The target was a DUF1801 domain-containing protein.

Target sequence: MDDEPSWREKRREAAASHAAALSHRRAAETAQARAQLAEFVEKMKAAGVEPRPLRAPVVGSGSSYRTGLTGWYLRRNRSLGVDTDANFYILGTPASLKARLFGVHVLASDPPLIIGLGARDGESLPLSQLLQHRLDEAQIQ

Starting antibody Fv, with VH and VL each numbered sequentially: VH: QVQLVQSGAEVKKPGASVKVSCKASGYTFTDYLINWVRQAPGQGLEWMGEIDAEYGTTYYDEKFQGRVTMTRDTSISTAYMELSRLRSDDTAVYYCARPLGWNYYYPLYWGQGTTVTVSS VL: DIQMTQSPSFLSASVGDRVTITCRASQSVSNFLAWYQQKPEKAPKRLIYKATSLQSGVPSRFSGSGSGTEFTLTISSLQPEDFATYYCQQDYMTYPTFGQGTKLEIK

A model of the two together, with the target as the first chain:
Amino acid sequence: MDDEPSWREKRREAAASHAAALSHRRAAETAQARAQLAEFVEKMKAAGVEPRPLRAPVVGSGSSYRTGLTGWYLRRNRSLGVDTDANFYILGTPASLKARLFGVHVLASDPPLIIGLGARDGESLPLSQLLQHRLDEAQIQ
Amino acid sequence: QVQLVQSGAEVKKPGASVKVSCKASGYTFTDYLINWVRQAPGQGLEWMGEIDAEYGTTYYDEKFQGRVTMTRDTSISTAYMELSRLRSDDTAVYYCARPLGWNYYYPLYWGQGTTVTVSS
Amino acid sequence: DIQMTQSPSFLSASVGDRVTITCRASQSVSNFLAWYQQKPEKAPKRLIYKATSLQSGVPSRFSGSGSGTEFTLTISSLQPEDFATYYCQQDYMTYPTFGQGTKLEIK
């Protein structure tokens, strides 16, 4: 009679090992993205590009709300931002009367290496390319 | 050379709507925002809102929220501002303007202005 | 949100004079401040951006100074073509706002 519990234990160990490997890769990618953002923030400061208050755009609307954050937008549509400590933010927010009057609290997110990965029609780009576009714009001004 | 050319003057009655056009040339239209600014007779400049020419996303001054709609047509490099439920105090010159760049959104290039008169 | 107050509202001066216009913000706007010149029935023309940076093609007699809440536009030697209305603009918080304007007239 085959030891079915032993077979199930081997499957669980393999799944756990796979999950650990995925977790380590994600952590390494996040660390790399954070390093890119830190370098970007230092370059913006060195170029004399002053940080500004970041607002959270309201999804599907022409409105935005205060966040209390200070930094730089990473996209022209204001959907992504980085603060002066190089923390990364996804800024979009749903409509809210409370948020309109008092602002919205946006928590920092883990930055990805590829912006828009998994988006329909393949409209993704590397974070490094997005950051270089921002730096190039700053030098034109 | 960058140029913004606006539609002609309009006379409207209270309660009507007006739609002003702004045709851009001399640059890649989708690379920049378009701002809309108005100026009542003898008064200063008042910012109304902006549109991202590439994505069509908008941001409006709260006092115009609900009455203003900004759109664009990328195939003809043209931005539009529509103001509804017009009142006599909406009488003004309406400008479109393009900012210099990203982190400083100050208008650099301005359209010639469109006079909108609201009278009964 | 951020109120921009210019002084004086009207200024009378002669060709060759040194002219100073002040702009005060109700709260700090860092260096997110621009200056515009507007002549009658014309669109505004940007003179200064980032508080102190001279726009390309603008004569060097124009200069900007200040940061935070107090800003100054200076014309070192007034020329006939400088008689116009001048506006400051912040683009730091919420949305851009303009000062009420300073009309510069011939004495």
């Amino acid at each position: 009679m085959d030891d079915e519990p032993s077979w199930r234990e081997k499957r669980r160990e393999a799944a756990a090992s796979h999950a650990a490997a995925l977790s380590h890769r994600r952590a390494a990618e996040t660390a790399q993205a954070r390093a890119q953002l830190a370098e970007f923030v230092e370059k913006m400061k060195a170029a004399g590009v002053e940080p500004r208050p970041l607002r959270a755009p309201v999804v599907g609307s022409g409105s935005s709300y205060r966040t209390g954050l200070t930094g730089w937008y990473l996209r022209r549509n204001r959907s992504l931002g980085v603060d002066t400590d190089a923390n990364f933010y996804i800024l979009g927010t749903p409509a809210s009367l409370k948020a309109r009057l008092f602002g919205v609290h946006v928590l920092a997110s883990d930055p990805p290496l590829i912006i828009g990965l998994g988006a329909r029609d393949g409209e993704s780009l590397p974070l490094s390319q997005l950051l270089q576009h921002r730096l190039d714009e700053a030098q034109i001004q | 050379q960058v140029q913004l050319v606006q539609s002609g003057a309009e006379v409207k009655k209270p309660g009507a709507s007006v739609k002003v056009s702004c045709k851009a040339s001399g640059y890649t239209f989708t690379d920049y925002l378009i701002n809309w600014v108005r100026q009542a007779p003898g008064q200063g400049l008042e910012w109304m809102g902006e549109i991202d020419a590439e994505y069509g996303t908008t941001y409006y001054d709260e006092k115009f929220q609900g009455r203003v709609t900004m759109t664009r047509d990328t195939s003809i490099s043209t931005a539009y501002m529509e103001l509804s439920r017009l009142r006599s105090d909406d009488t003004a010159v309406y400008y479109c303007a393009r900012p210099l760049g990203w982190n400083y959104y100050y208008p650099l290039y301005w359209g010639q202005g469109t006079t909108v008169t609201v009278s009964s | 949100d951020i109120q921009m107050t210019q002084s004086p509202s009207f200024l009378s001066a002669s060709v060759g004079d040194r002219v100073t216009i002040t702009c005060r913000a109700s709260q700090s706007v860092s260096n997110f401040l621009a200056w515009y010149q507007q002549k009658p029935e014309k669109a505004p023309k940007r003179l200064i951006y980032k508080a102190t940076s001279l726009q390309s093609g603008v004569p060097s007699r124009f200069s900007g100074s200040g940061s935070g809440t107090e800003f100054t536009l200076t014309i070192s030697s007034l020329q006939p073509e400088d008689f116009a209305t001048y506006y400051c603009q912040q683009d730091y918080m919420t949305y851009p706002t303009f000062g009420q304007g300073t009309k510069l007239e011939i004495k």

All structures and binding effects described here were predicted by computation, and none was measured.

## Mutant 1: VH 32, 52, 100 and VL 92

The starting design served as the template. VH received Y to T at position 32, D to N at 52 and L to M at 100, and VL received Y to N at 92. VH D52 had formed a salt bridge with target R76, which VH Y32 only grazed. VH L100 had rested against target Q141, and VL Y92 against target R52 and P53.

The mutant scored far below the template and could not be placed reliably on the target. Losing the charge opposite R76 was one plausible cause, although no replacement was tested alone.

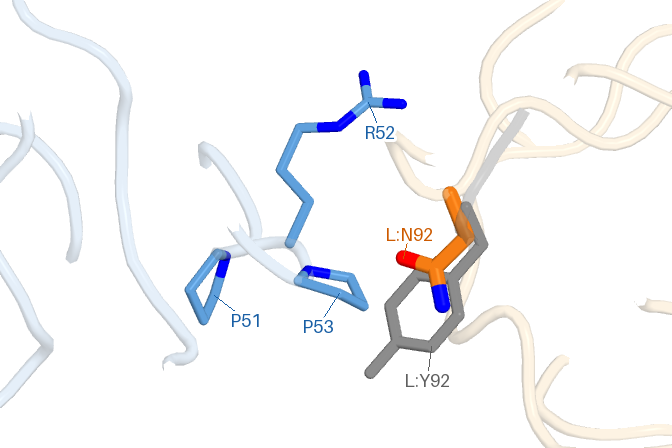
VL Y to N at position 92, overlaid on the template pose, with the old side chain gray, the new one orange and target P51, R52 and P53 blue. In every panel, a dashed line is a polar contact in that particular model; a bond that most other predictions lack is treated as absent in the text.

## Mutant 2: VH 54, 59 and VL 31, 32

The replacements were E to Q at position 54 and Y to Q at 59 in VH, with N to Y at 31 and F to D at 32 in VL. VH E54 had paired with target R76, and VH Y59 had touched target S63. VL N31 had contacted target E50, while VL F32 covered target E50, P51 and R52.

This combination was predicted to be strongly deleterious, and no dependable complex emerged. Neutralizing a partner of R76 and bringing an acid near target E50 may both have contributed.

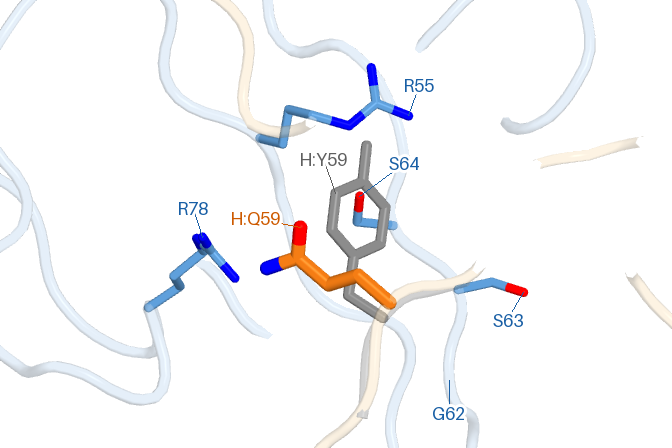
VH Y to Q at position 59, overlaid on the template pose near target G62, S63 and R78.

## Mutant 3: VL 91

VL underwent D to E at position 91. The aspartate had held target R52 through both a salt bridge and a backbone hydrogen bond.

The mutant underperformed in silico, and its binding geometry was uncertain. Because glutamate keeps the charge but adds a methylene group, the result suggested that reach mattered here as well as charge.

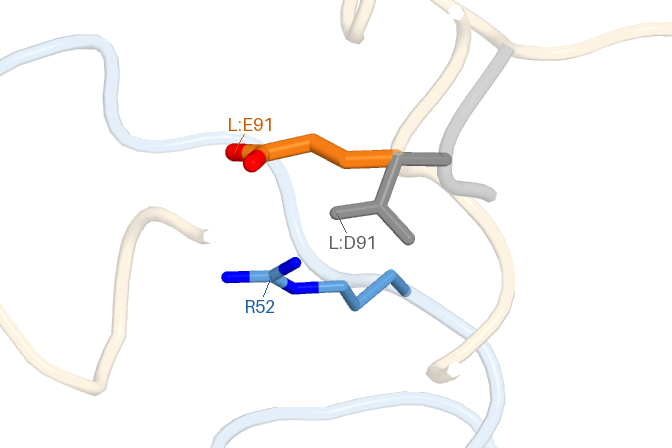
VL D to E at position 91, with target R52.

## Mutant 4: VL 30

S to I at position 30 replaced a VL serine that lightly touched target E50.

Predicted binding was much worse, with no trustworthy pose. So slight a contact did not explain the loss, though a branched hydrophobic group may have suited this polar spot poorly.

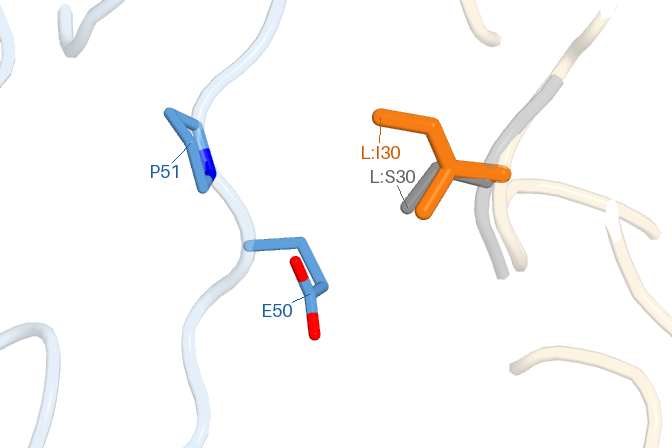
VL S to I at position 30, beside target E50 and P51.

## Mutant 5: VH 30, 101, 104 and VL 32

VH received T to E at position 30, G to H at 101 and Y to N at 104, alongside F to D at VL 32. The VH T30 backbone had hydrogen-bonded to target R76. VH G101 and Y104 had brushed target Q141, the tyrosine also skimming target G48 and E50. VL F32 had lain across target E50 to R52.

The mutant scored far below the template, and its contacts could not be assigned. It shared VL D32 with mutant 2, which cast suspicion on that replacement without isolating it.

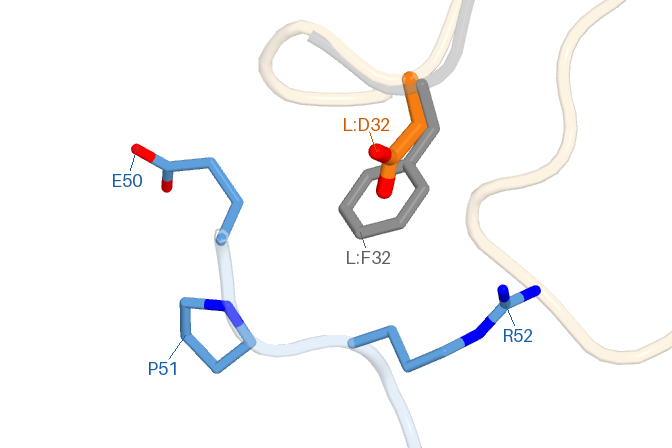
VL F to D at position 32, overlaid on the template pose with target E50, P51 and R52.

## Mutant 6: VH 52, 59, 105 and VL 32

This mutant combined D to T at position 52, Y to R at 59 and Y to G at 105 in VH with F to T at VL 32. VH D52 had paired with target R76 and VH Y59 had met target S63, while VH Y105 and VL F32 both leaned on target R52.

It underperformed severely in silico and gave no reliable pose. Removing an acid and adding an arginine probably suited the arginine-rich site badly, as did stripping aromatic rings from around R52.

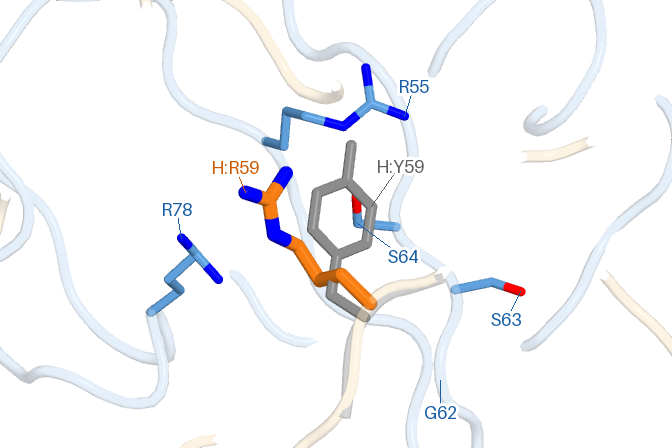
VH Y to R at position 59, overlaid on the template pose near target R55, S63 and R78.

## Mutant 7: VH 55, 103 and VL 31, 93

VH received Y to D at position 55 and N to D at 103, and VL received N to S at 31 and M to D at 93. VH Y55 had grazed target R75, while VH N103 touched target V49 and hydrogen-bonded with target E50 and R52. VL N31 and M93 had contacted target E50 and P53, respectively.

The set was predicted to be beneficial and became the template. VH D103 formed a salt bridge with target R134, although VH W102 lost contact with target L74. VL D93 stayed against P53, while VH D55 and VL S31 only skimmed target N77 and E50, respectively. Better charge complementarity with the basic surface was a likely explanation, but the credit belonged to the group.

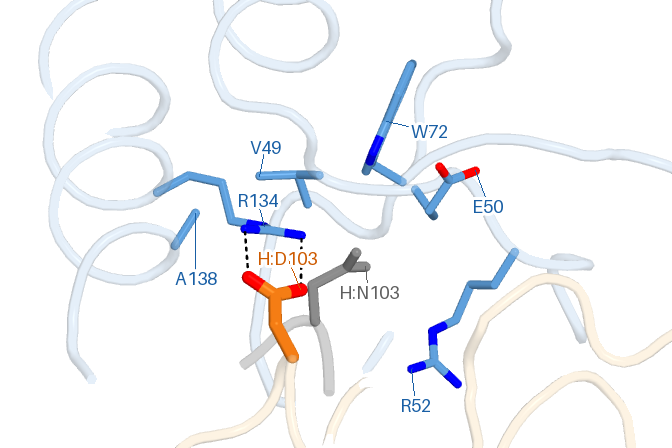
VH N to D at position 103, with target V49, E50, R52 and R134.

## Mutant 8: VH 100, 102, 103, 105

The third VH binding loop received L to G at position 100, W to P at 102, D to K at 103 and Y to R at 105. VH W102 had nestled among target Y73, R75, R76, R134 and E137, and VH D103 had paired with R134. VH L100 had touched target Q141, and VH Y105 had grazed target R52 and R78.

The mutant was predicted to bind far worse, and no credible complex was obtained. Proline could hardly fill the tryptophan's space, and the new positive charges may have repelled the target's arginines.

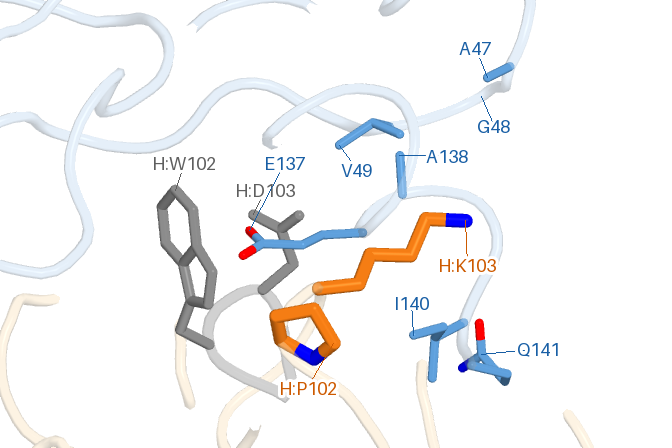
VH D to K at position 103 and W to P at 102, with target V49, E137, I140 and Q141.

## Mutant 9: VH 105 and VL 93

Y to W at VH position 105 accompanied D to I at VL position 93. The tyrosine had lightly contacted target R52 and R78, and the aspartate had rested on target P53.

The pair scored below the template. VH W105 made only glancing contacts with target R52, Y73 and R78, and VL I93 left P53 to brush target R55. Although VH Q65 gained a hydrogen bond to target S63, the mutant had apparently given up a useful charge for little extra packing.

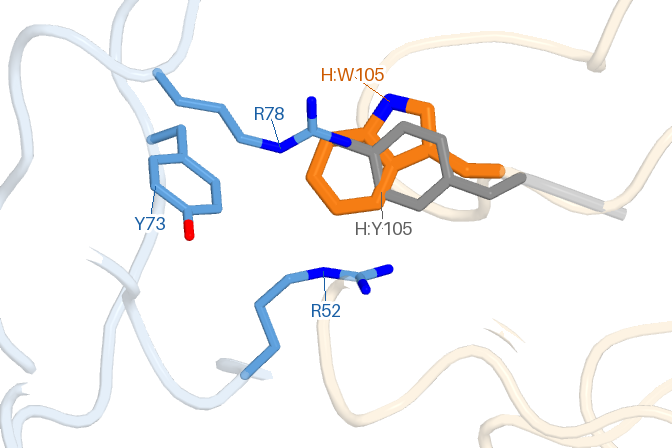
VH Y to W at position 105, with target R52, Y73 and R78.

## Mutant 10: VH 53

A to P at position 53 altered a VH residue with no persistent target contact.

The replacement was predicted to be neutral and was not retained. Proline also stayed clear of the target, and the loop seemed to tolerate its rigidity.

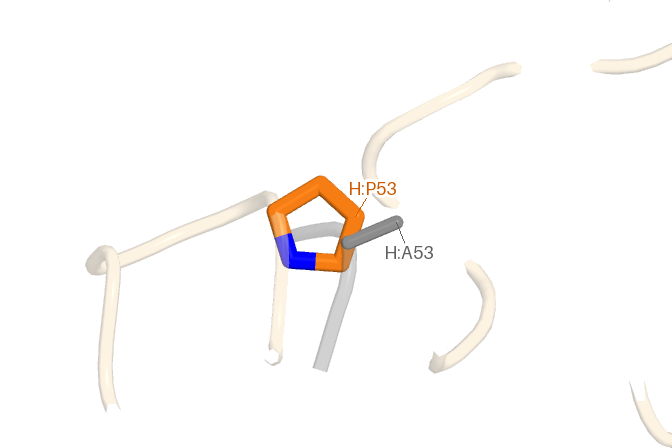
VH A to P at position 53, with no target residue near enough to show.

## Mutant 11: VH 100, 101, 104 and VL 95

VH received L to Y at position 100, G to S at 101 and Y to S at 104, with Y to H at VL 95. VH L100 had contacted target Q141, VH G101 had grazed target E137, and VH Y104 had lacked a steady partner. VL Y95 had skimmed target G62 to S64.

In silico, the mutant underperformed by a wide margin. VH Y100 lay against target I140 and Q141, VH S101 brushed E137 and I140, and VH S104 hydrogen-bonded to Q141. However, VL H95 made no lasting contact, VH L33 left target R76, and VL Y49 lost its hydrogen bond to Q141. The local gains may have come at the expense of the wider fit.

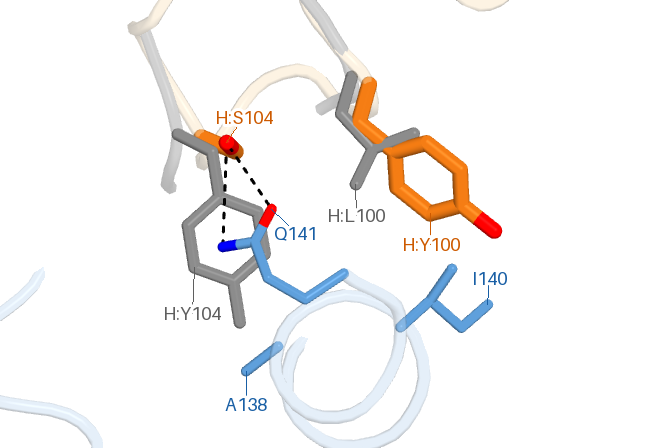
VH L to Y at position 100 and Y to S at 104, with target A138, I140 and Q141.

## Mutant 12: VH 33

L to Y at position 33 replaced a VH leucine that lay against target R76.

The mutant scored about level with the template, which was kept. Tyrosine preserved the packing and added a hydrogen bond to the R76 backbone, but the bond between VL Y49 and target Q141 disappeared. An added hydrogen bond may gain little when it merely replaces one to water.

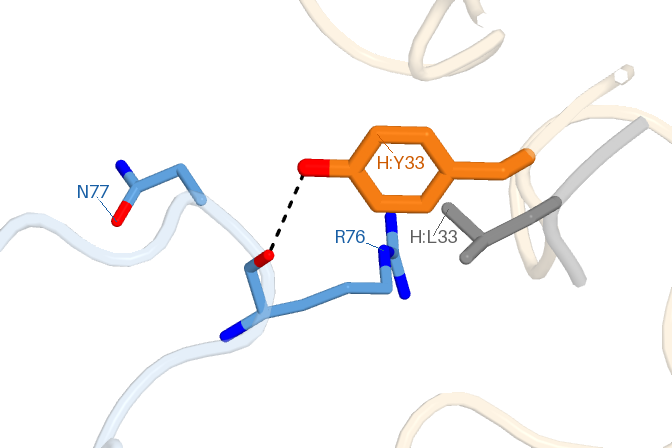
VH L to Y at position 33, with target R76 and N77.

## Mutant 13: VL 49

In the VL framework, Y to F at position 49 removed the hydroxyl from a residue that both touched and hydrogen-bonded to target Q141.

Predicted binding was essentially unchanged, and the template stood. Phenylalanine kept only a faint contact with Q141, suggesting that the hydrogen bond contributed little.

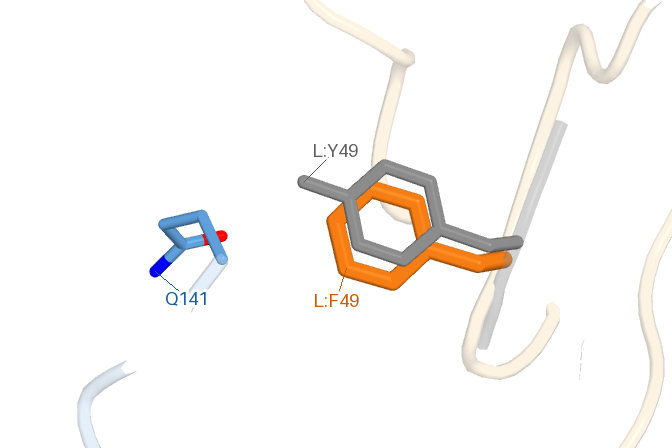
VL Y to F at position 49, with target Q141.

## Mutant 14: VH 99, 100

VH received P to T at position 99 and L to H at 100. The proline had made no steady target contact, and the leucine had rested on target Q141.

The mutant outperformed the template in silico and took its place. VH T99 remained out of contact, while VH H100 settled against target E137 and I140. VH W102 exchanged target Y73 for L74, VH D103 reached target V49, and VL Y49 lost its bond to Q141. A polar ring may have suited E137, or removing proline may have let the loop adjust; the effects could not be separated.

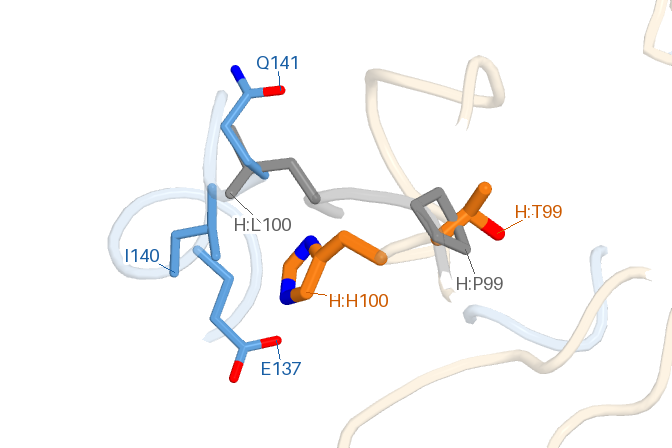
VH L to H at position 100 and P to T at 99, with the earlier binder overlaid on the new pose beside target E137, I140 and Q141.

## Mutant 15: VH 32, 55, 104 and VL 30

The replacements were Y to W at position 32, D to A at 55 and Y to W at 104 in VH, with S to R at VL 30. VH Y32 had grazed target R76 and I140, and VH D55 target N77. VH Y104 had leaned on target Q141, and VL S30 had hydrogen-bonded to target E50.

The predicted effect was strongly deleterious. VH W32 met target I140, VL R30 touched and hydrogen-bonded to target P51, and VL D93 regained target P53. Yet VH A55 had no steady partner, and VH W104 merely brushed target R52. VH D52 lost its salt bridge to R76, and VH T57 and Y59 lost their hold on N77. These losses probably outweighed the new contacts.

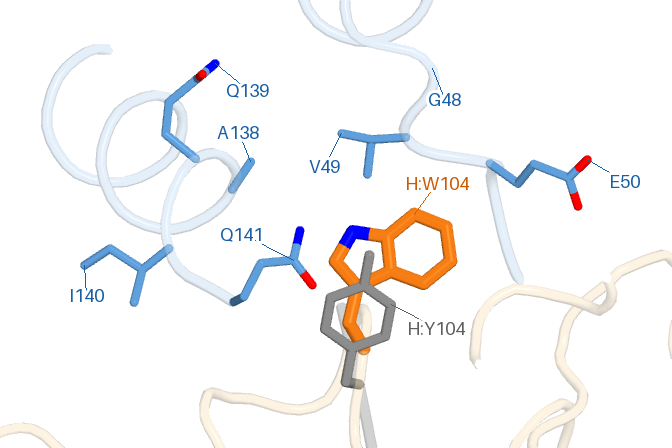
VH Y to W at position 104, with target V49, E50, I140 and Q141.

## Mutant 16: VH 106

Y to T at position 106 replaced a VH residue that had no lasting contact with the target.

The mutant scored above the template and was carried forward. Threonine made no steady contact either, but VH W102 gained a backbone hydrogen bond to target R52 and returned to target Y73. VH Y104 reached target I140, while VH D103 left target V49. The benefit was probably indirect, with the smaller residue letting the loop seat differently.

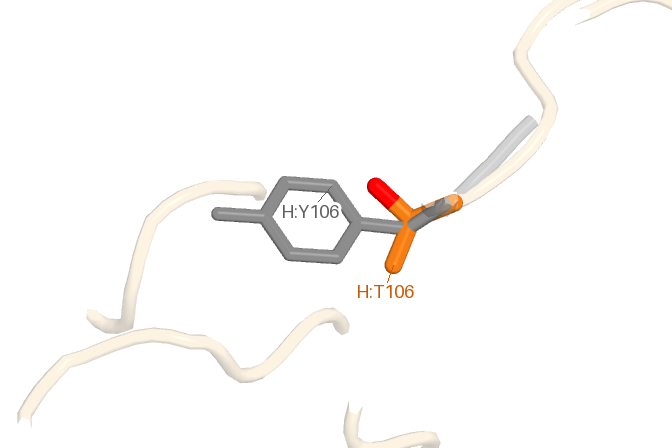
VH Y to T at position 106, with no target residue within drawing range.

## The resulting design

Mutant 16 was the best design overall, with a confidently modelled interface and predicted binding far better than at the start. It carried VH D55, T99, H100, D103 and T106, together with VL S31 and D93.

Final sequence: VH: QVQLVQSGAEVKKPGASVKVSCKASGYTFTDYLINWVRQAPGQGLEWMGEIDAEDGTTYYDEKFQGRVTMTRDTSISTAYMELSRLRSDDTAVYYCARTHGWDYYTPLYWGQGTTVTVSS VL: DIQMTQSPSFLSASVGDRVTITCRASQSVSSFLAWYQQKPEKAPKRLIYKATSLQSGVPSRFSGSGSGTEFTLTISSLQPEDFATYYCQQDYDTYPTFGQGTKLEIK

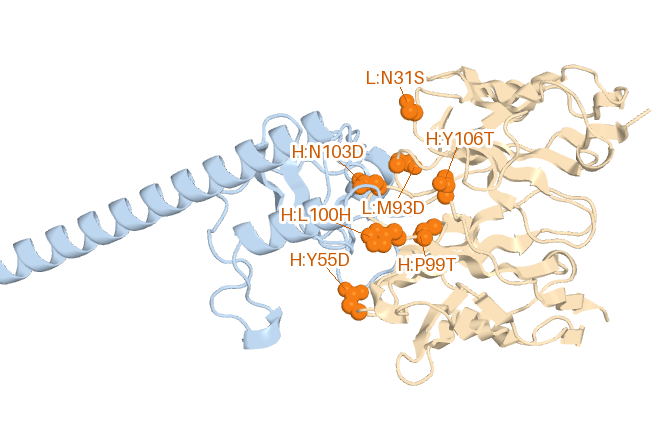
The whole final complex, with the target pale blue, the binder pale orange and side chains that differ from the start as orange spheres.

The predictions favored acidic side chains facing the target's arginines. VH D52 and E54 paired with target R76, VH E50 with target R78, VH E62 with target R100 and VH D103 with target R134. VL D93 met target R55, and VL D91 met target R52, where aspartate was preferred to glutamate.

Aromatic residues supplied much of the modelled packing. VH W102 lay among target Y73 to R76, R134 and E137, while VH H100 and Y104 covered the target's C-terminal end. VH Y59 rested on target P57 and R78, and VL F32 and Y92 spanned target E50 to P53. Small polar residues were favored at VL 30, where serine hydrogen-bonded to target E50, and at VH 106, just outside the contact surface.

The predictions argued against isoleucine at VL 30. Less certainly, because these replacements came only in groups, they also argued against removing the acids around target R76, stripping the rings from VH 102 or VL 32, and adding positive charge opposite this already basic surface.